Student: How does a nanobody grip a site that mixes charged side chains, nonpolar patches and loops with exposed backbone? My target is the ribonuclease P protein component from Actinomycetes.

Target sequence: MLLPRVNRLRSSDEIREVVNKGKRISSKLATLHYLPAETNRFAIVVSKAVGGAVVRNQVKRRLRAVLSGQTTHSPSISGVVRVRPGANRMSYQQVDSQIVEILEQIR

Starting nanobody: EVQLVESGGGLVQAGGSLRLFCAASGFTVSDYWAAWLRQAPGKRREWVALIWSDGSIYYADSVKDRFTISRDNAKNTVSLQMNSLKPEDTAIYFCARIGTGRSILWGQGTQVTVSS

Modelled complex:
Amino acid sequence: MLLPRVNRLRSSDEIREVVNKGKRISSKLATLHYLPAETNRFAIVVSKAVGGAVVRNQVKRRLRAVLSGQTTHSPSISGVVRVRPGANRMSYQQVDSQIVEILEQIR
Amino acid sequence: EVQLVESGGGLVQAGGSLRLFCAASGFTVSDYWAAWLRQAPGKRREWVALIWSDGSIYYADSVKDRFTISRDNAKNTVSLQMNSLKPEDTAIYFCARIGTGRSILWGQGTQVTVSS
């Protein structure tokens, strides 16, 4: 069972700062905005085009599980993951592969 | 040994300037992200300025246009020029290296005190 080890980025001011001032990496799944942090913290923003609240929460839970398993070779960041439409139709392996692709570009 | 050592802190009157220095030993500073953070009494530590390995720079809004981070690769140092200092800038200032994995290398800190 994958347990989330990453904390949530919850302040709207912190989220805005990361989006406006952070570095940006994009993939088919999502755009990551990030700034350095003392510990990994993520906000996951799922477009309303993905679906209703239940579907969006399911996507968020999957992404948190994937992120908790995938941060070992990058610096700790505050990240905002903006999920694109269609993410709910991707397999777990596709989502995991996309997150790895994004995180490996953090240098 | 791998370490960061800060210097240049002190007491200064409001409106004055200070320059902080951070000497890195045991590693090449330009291979990593380097930052200045600060912690005022009773407050959380906050990010002040950052230079990414590619040379890109970030500043907190509270210090933008007053503080300048720079890196000297030949001397393996990072510095912070602080101008137009305010009493709110009073804090312990830390140099940090952000590298691979989740750990941050910290210096011991240098006190900056700005009197009115």

Tutor: It needs to pair charges, cover nonpolar surface and replace the hydrogen bonds of displaced water. Every structure and outcome here is computed, and none is measured. Numbering runs sequentially along each chain, with no antibody scheme. Each round makes substitutions in the parent, the best nanobody so far.

Student: Take Gly101Ala and Arg102Thr, in CDR3. Their backbones hydrogen-bond to target Ser74 and Ser76, respectively. What happens?

Tutor: Predicted binding is about the same, so the parent stays. Ala101 keeps the Ser74 bond, meets target Thr72 and takes over bonding to Ser76, perhaps offsetting Thr102's lack of steady contact.

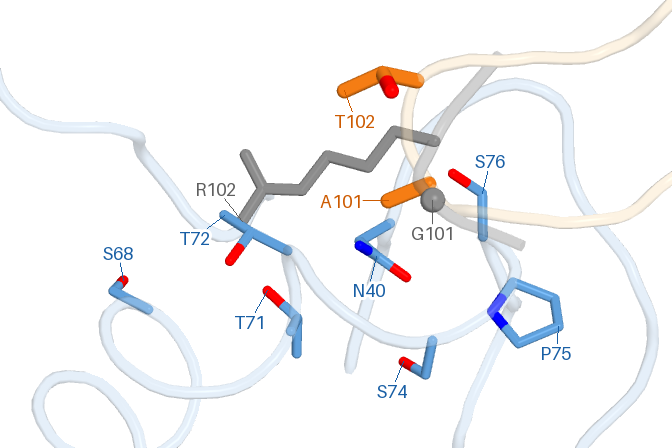
Gly101Ala and Arg102Thr near target Thr72, Ser74 and Ser76, with old side chains gray, new ones orange and target residues blue. Only one of the repeated predictions is pictured each time, with dashes for its possible hydrogen bonds; some don't hold up in repeat predictions, and the text doesn't count them.

Student: What about Ser53Thr in CDR2 with Thr100Arg in CDR3? The old residues only graze target Arg107 and Ser74, respectively.

Tutor: The pair comes out level in the prediction and is not kept. Arg100 hydrogen-bonds to the backbone of target His73, Leu103, Glu104 and Ile106, while Thr53 stays peripheral. The contacts don't explain why nothing is gained.

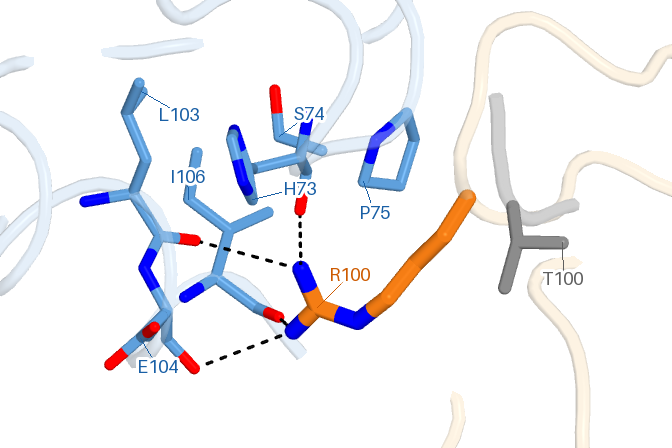
Thr100Arg with target His73, Leu103, Glu104 and Ile106.

Student: And Asp54Gly with Tyr58Phe, in CDR2? Asp54 forms a salt bridge with target Lys23; Tyr58 hydrogen-bonds to target Glu17 and lies against Lys21 and Leu35.

Tutor: Predicted binding is much weaker, and the nanobody cannot be placed reliably. Losing the charge, the hydroxyl or both could be responsible.

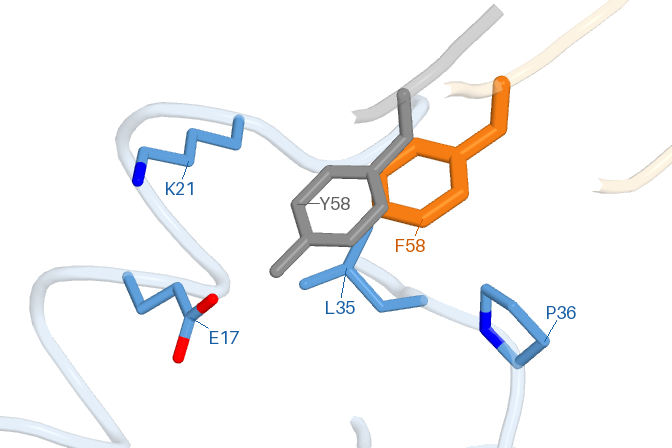
Tyr58Phe with target Glu17, Lys21 and Leu35.

Student: Suppose we make Tyr59Phe in CDR2 and Arg102Leu? The old backbones bond to target Lys21 and Ser76, respectively.

Tutor: That falls far behind in the prediction. Both bonds disappear, and binder Tyr58 stops resting against target Glu17. Since the new residues still have those backbone groups, the loops may have shifted.

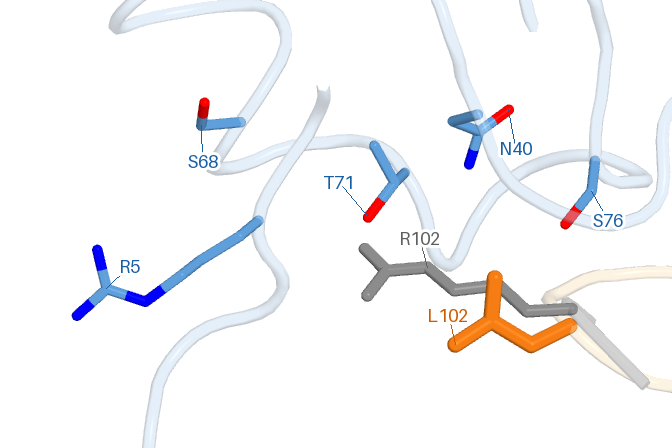
Arg102Leu near target Thr71 and Ser76.

Student: How about Asp54Ser and Tyr58Arg, replacing the partners of target Lys23 and Glu17?

Tutor: Predicted binding is far weaker, with no dependable placement. Arginine could pair with Glu17, but this variant again lacks the acid, and it brings positive charge near the target's lysines.

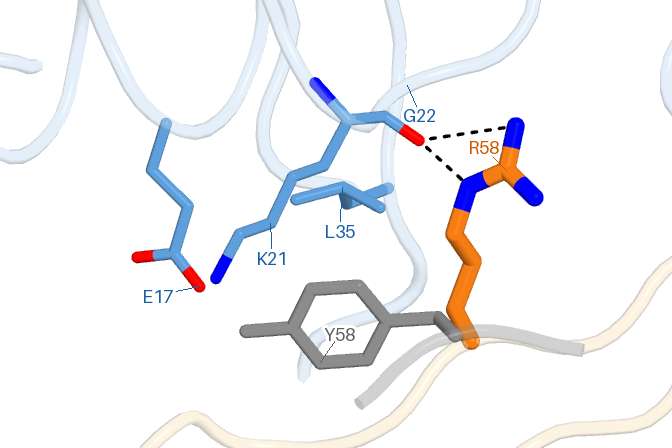
Tyr58Arg with target Glu17, Lys21 and Leu35.

Student: What does Trp52Tyr do alone? This CDR2 tryptophan rests against target Lys23 and Leu35.

Tutor: It comes out ahead in the prediction and becomes the parent. Tyr52 keeps Lys23 and trades Leu35 for target Arg107, where an aromatic ring may suit the long, basic side chains. Binder Tyr58 loosens from target Glu17 and Lys21, and binder Tyr59 loses its Lys21 bond, so those contacts seem dispensable here.

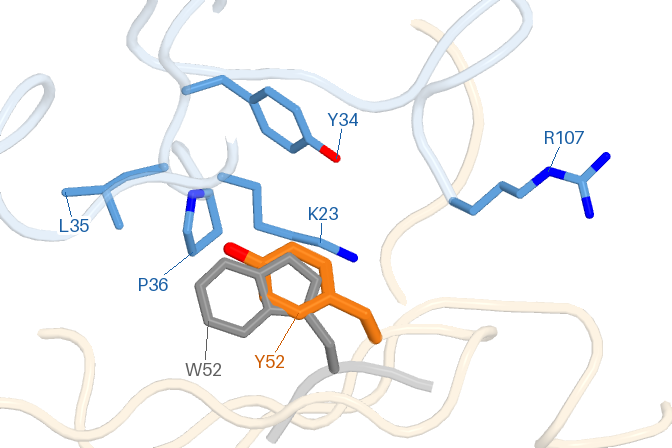
Trp52Tyr with target Lys23, Leu35 and Arg107.

Student: Then Gly99Gln with Thr100Arg? Gly99 skims the target loop from Ser74 to Ser76, and Thr100 now sits against target His73 and Ser74.

Tutor: The pair lands far behind in the prediction, without a trustworthy binding position. Arg100 was tolerated earlier, so I suspect glutamine crowds the loop or disfavors a bend that glycine allows.

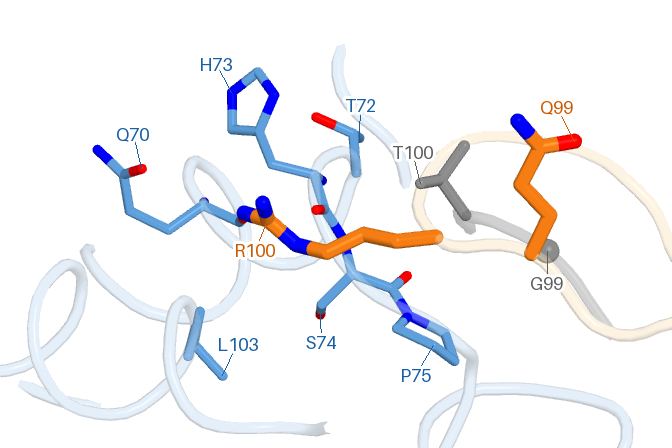
Gly99Gln and Thr100Arg laid onto the parent's pose, near target His73, Ser74 and Pro75.

Student: And Trp33Tyr, in CDR1? Trp33 contacts target Tyr34, Pro36, Pro75, Ile77, Ile106 and Arg107.

Tutor: This single substitution makes predicted binding much weaker and leaves the pose uncertain. Tyrosine's smaller ring probably cannot fill this largely nonpolar pocket, and its hydroxyl may be costly to bury.

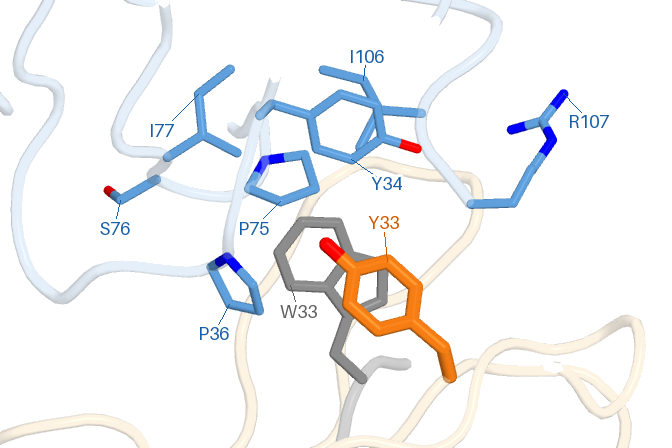
Trp33Tyr with target Tyr34, Pro36, Pro75, Ile77, Ile106 and Arg107.

Student: What of Ala34Ile in CDR1 with Ser53Thr? Ala34 has no steady target contact, and Ser53 brushes target Arg107.

Tutor: Predicted binding hardly changes, and neither is kept. The added bulk makes no new contact, which probably explains it.

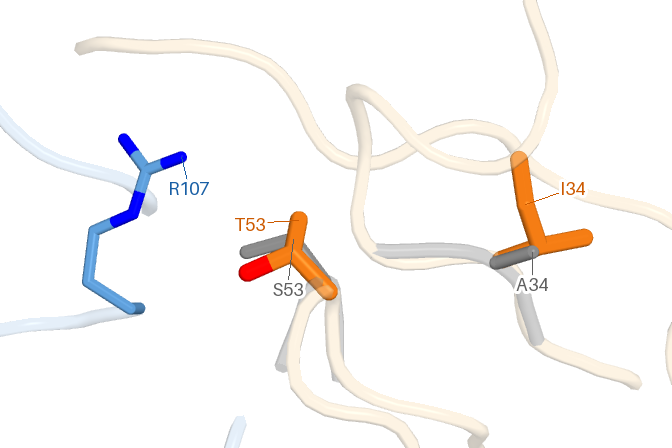
Ala34Ile and Ser53Thr, with target Arg107.

Student: Consider Tyr52Trp with Ile57Leu. Tyr52 touches target Lys23 and Arg107, while Ile57, in CDR2, has no steady partner. How do they fare?

Tutor: They tie with the parent in the prediction, so Tyr52 stays. Trp52 returns to target Leu35, binder Tyr58 and Tyr59 recover their lost contacts, and Leu57 stays clear. Tyrosine's advantage may therefore be modest or depend on its neighbors.

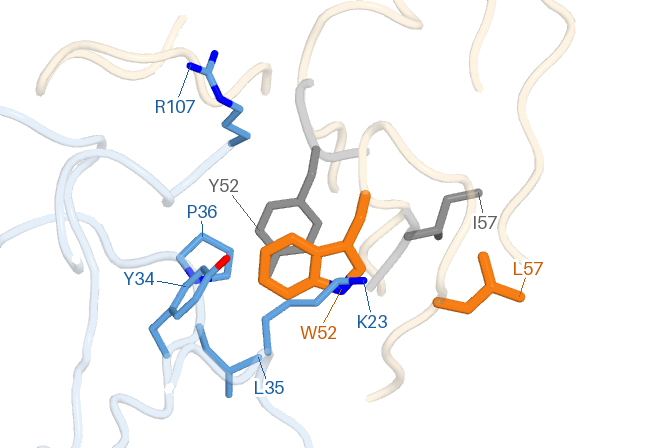
Tyr52Trp and Ile57Leu, with target Lys23, Leu35 and Arg107.

Student: And Ser53Thr with Arg102Gly? Ser53 grazes target Arg107, and Arg102 now only grazes target Ser76.

Tutor: Predicted binding is stronger, and both carry forward. Contacts remain slight and don't explain the gain. Glycine might let CDR3 bend more easily, but neither substitution is tested alone.

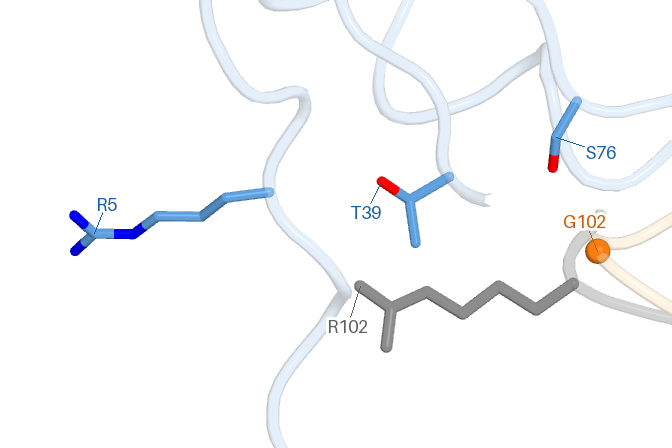
Arg102Gly near target Thr39 and Ser76.

Student: What about Trp33Tyr with Thr100Ser? Trp33 fills the pocket by target Pro36 and Pro75, and Thr100 meets target His73 and Ser74.

Tutor: They come out far behind in the prediction, with no reliable pose. Tyr33 alone had that effect, so we learn little about serine.

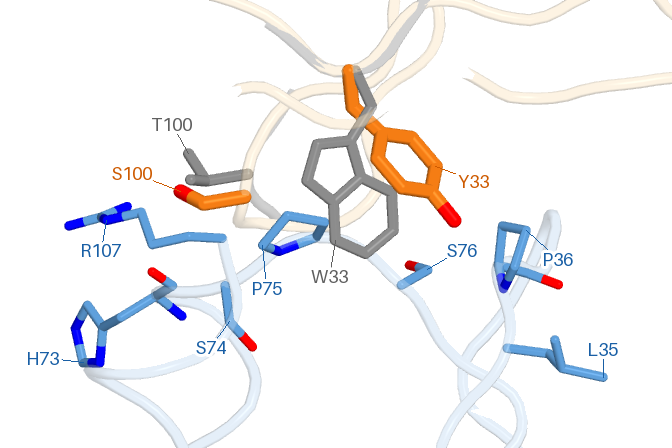
Trp33Tyr and Thr100Ser laid onto the parent's pose, near target Pro36, His73, Ser74 and Pro75.

Student: Now Thr100Arg with Ser103Gly? Thr100 lies against target His73 and Ser74; Ser103, also in CDR3, has no steady contact.

Tutor: This pair comes out ahead in the prediction and becomes the parent. Arg100 bonds to the backbone of target His73, Leu103, Glu104 and Ile106, and binder Leu37 gains contact with target Glu38. Arginine suits the carbonyls exposed at a helix end. Similar bonds brought no gain earlier, so the glycines at binder positions 102 and 103 may help it settle, though Gly103 touches nothing steadily.

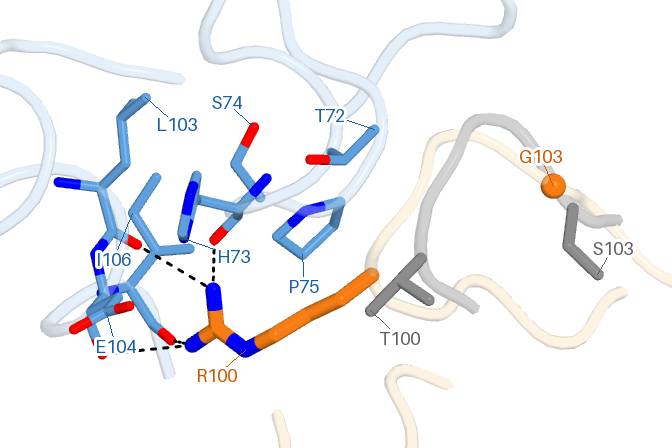
Thr100Arg and Ser103Gly, with target His73, Leu103, Glu104 and Ile106.

Student: How about Tyr52Trp with Ile104Ala? Tyr52 touches target Lys23 and Arg107, and Ile104 in CDR3 leans on target Glu38.

Tutor: Predicted binding becomes far weaker. Trp52 spreads onto target Tyr34, Leu35 and Pro36, but Ala104 and binder Leu37 and Trp47 all lose Glu38, and Arg100 loses its bond to target His73. Since Trp52 was tolerated before, the shortened side chain is the likelier cause.

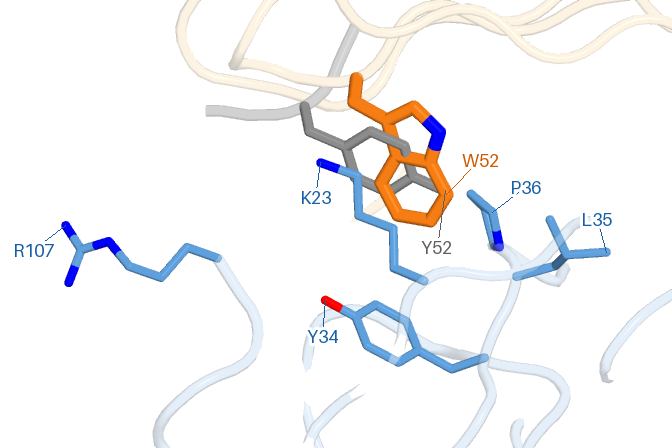
Tyr52Trp with target Lys23, Tyr34, Leu35 and Pro36.

Student: And Tyr52Trp with Arg100Thr, replacing the ring by target Lys23 and Arg107 and the arginine bonded to the target's backbone?

Tutor: The variant drops far behind in the prediction. Trp52 meets target Lys23 and Leu35, Thr100 only skims the target loop, and binder Ile98 loses target Pro75. Contacts with target Glu38 thin too. That suggests Arg100 anchors this parent, although Trp52 may share the blame.

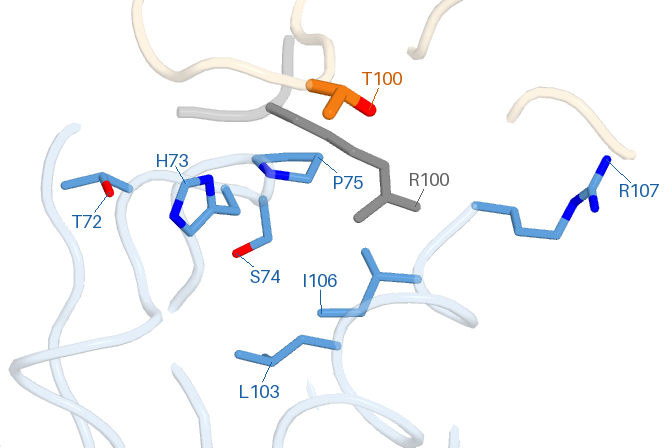
Arg100Thr with target His73, Pro75, Leu103 and Ile106.

Student: What about Gly102Arg with Ile104Thr? Gly102 now has no steady contact, and Ile104 rests on target Glu38.

Tutor: Predicted binding is much weaker. Neither new residue holds a contact, and binder Leu37 loses Glu38 again. Threonine may be too small and polar, or the loop may need its glycine.

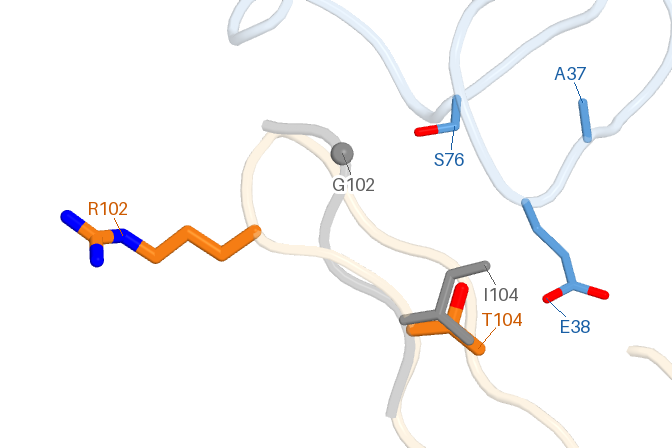
Gly102Arg and Ile104Thr, with target Ala37, Glu38 and Ser76.

Student: Which design is best overall?

Tutor: The one carrying Trp52Tyr, Ser53Thr, Thr100Arg, Arg102Gly and Ser103Gly. Its predicted binding is far stronger than the starting nanobody's, and its modelled interface is confident, with Thr53 now hydrogen-bonded to target Arg107's backbone.

Final nanobody: EVQLVESGGGLVQAGGSLRLFCAASGFTVSDYWAAWLRQAPGKRREWVALIYTDGSIYYADSVKDRFTISRDNAKNTVSLQMNSLKPEDTAIYFCARIGRGGGILWGQGTQVTVSS

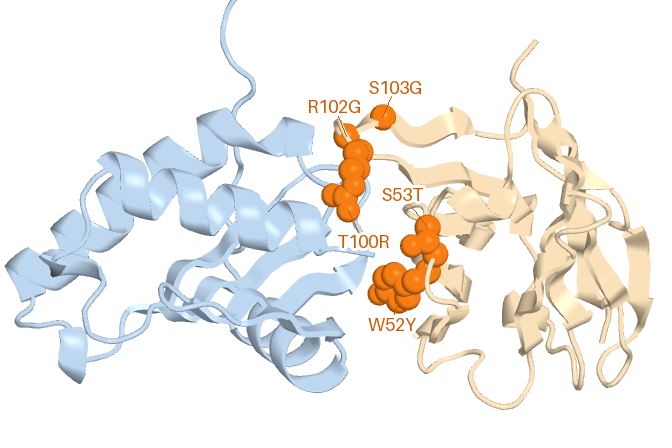
The final complex, with the target pale blue, the nanobody pale orange and side chains that differ from the start as orange spheres.

Student: So what does this target want from a binder?

Tutor: The predictions most clearly favor tryptophan at binder position 33, filling the pocket around target Pro36, Pro75 and Ile106. They also favor Arg100 bonding to the target's backbone, accompanied by Gly102 and Gly103, and an aromatic ring at 52, with tyrosine preferred on mixed evidence.

Nonpolar Ile104 joins the binder's framework residues Leu37, Trp47 and Trp106 around target Glu38, which binder Arg45 pairs with. Binder Asp54 and Asp61 answer target Lys23 and Lys21, and binder Tyr58 bonds to target Glu17.

Avoid tyrosine at binder position 33. On evidence from paired substitutions only, also avoid enlarging Gly99, shrinking Ile104, removing Arg100, or replacing Asp54 and Tyr58 together.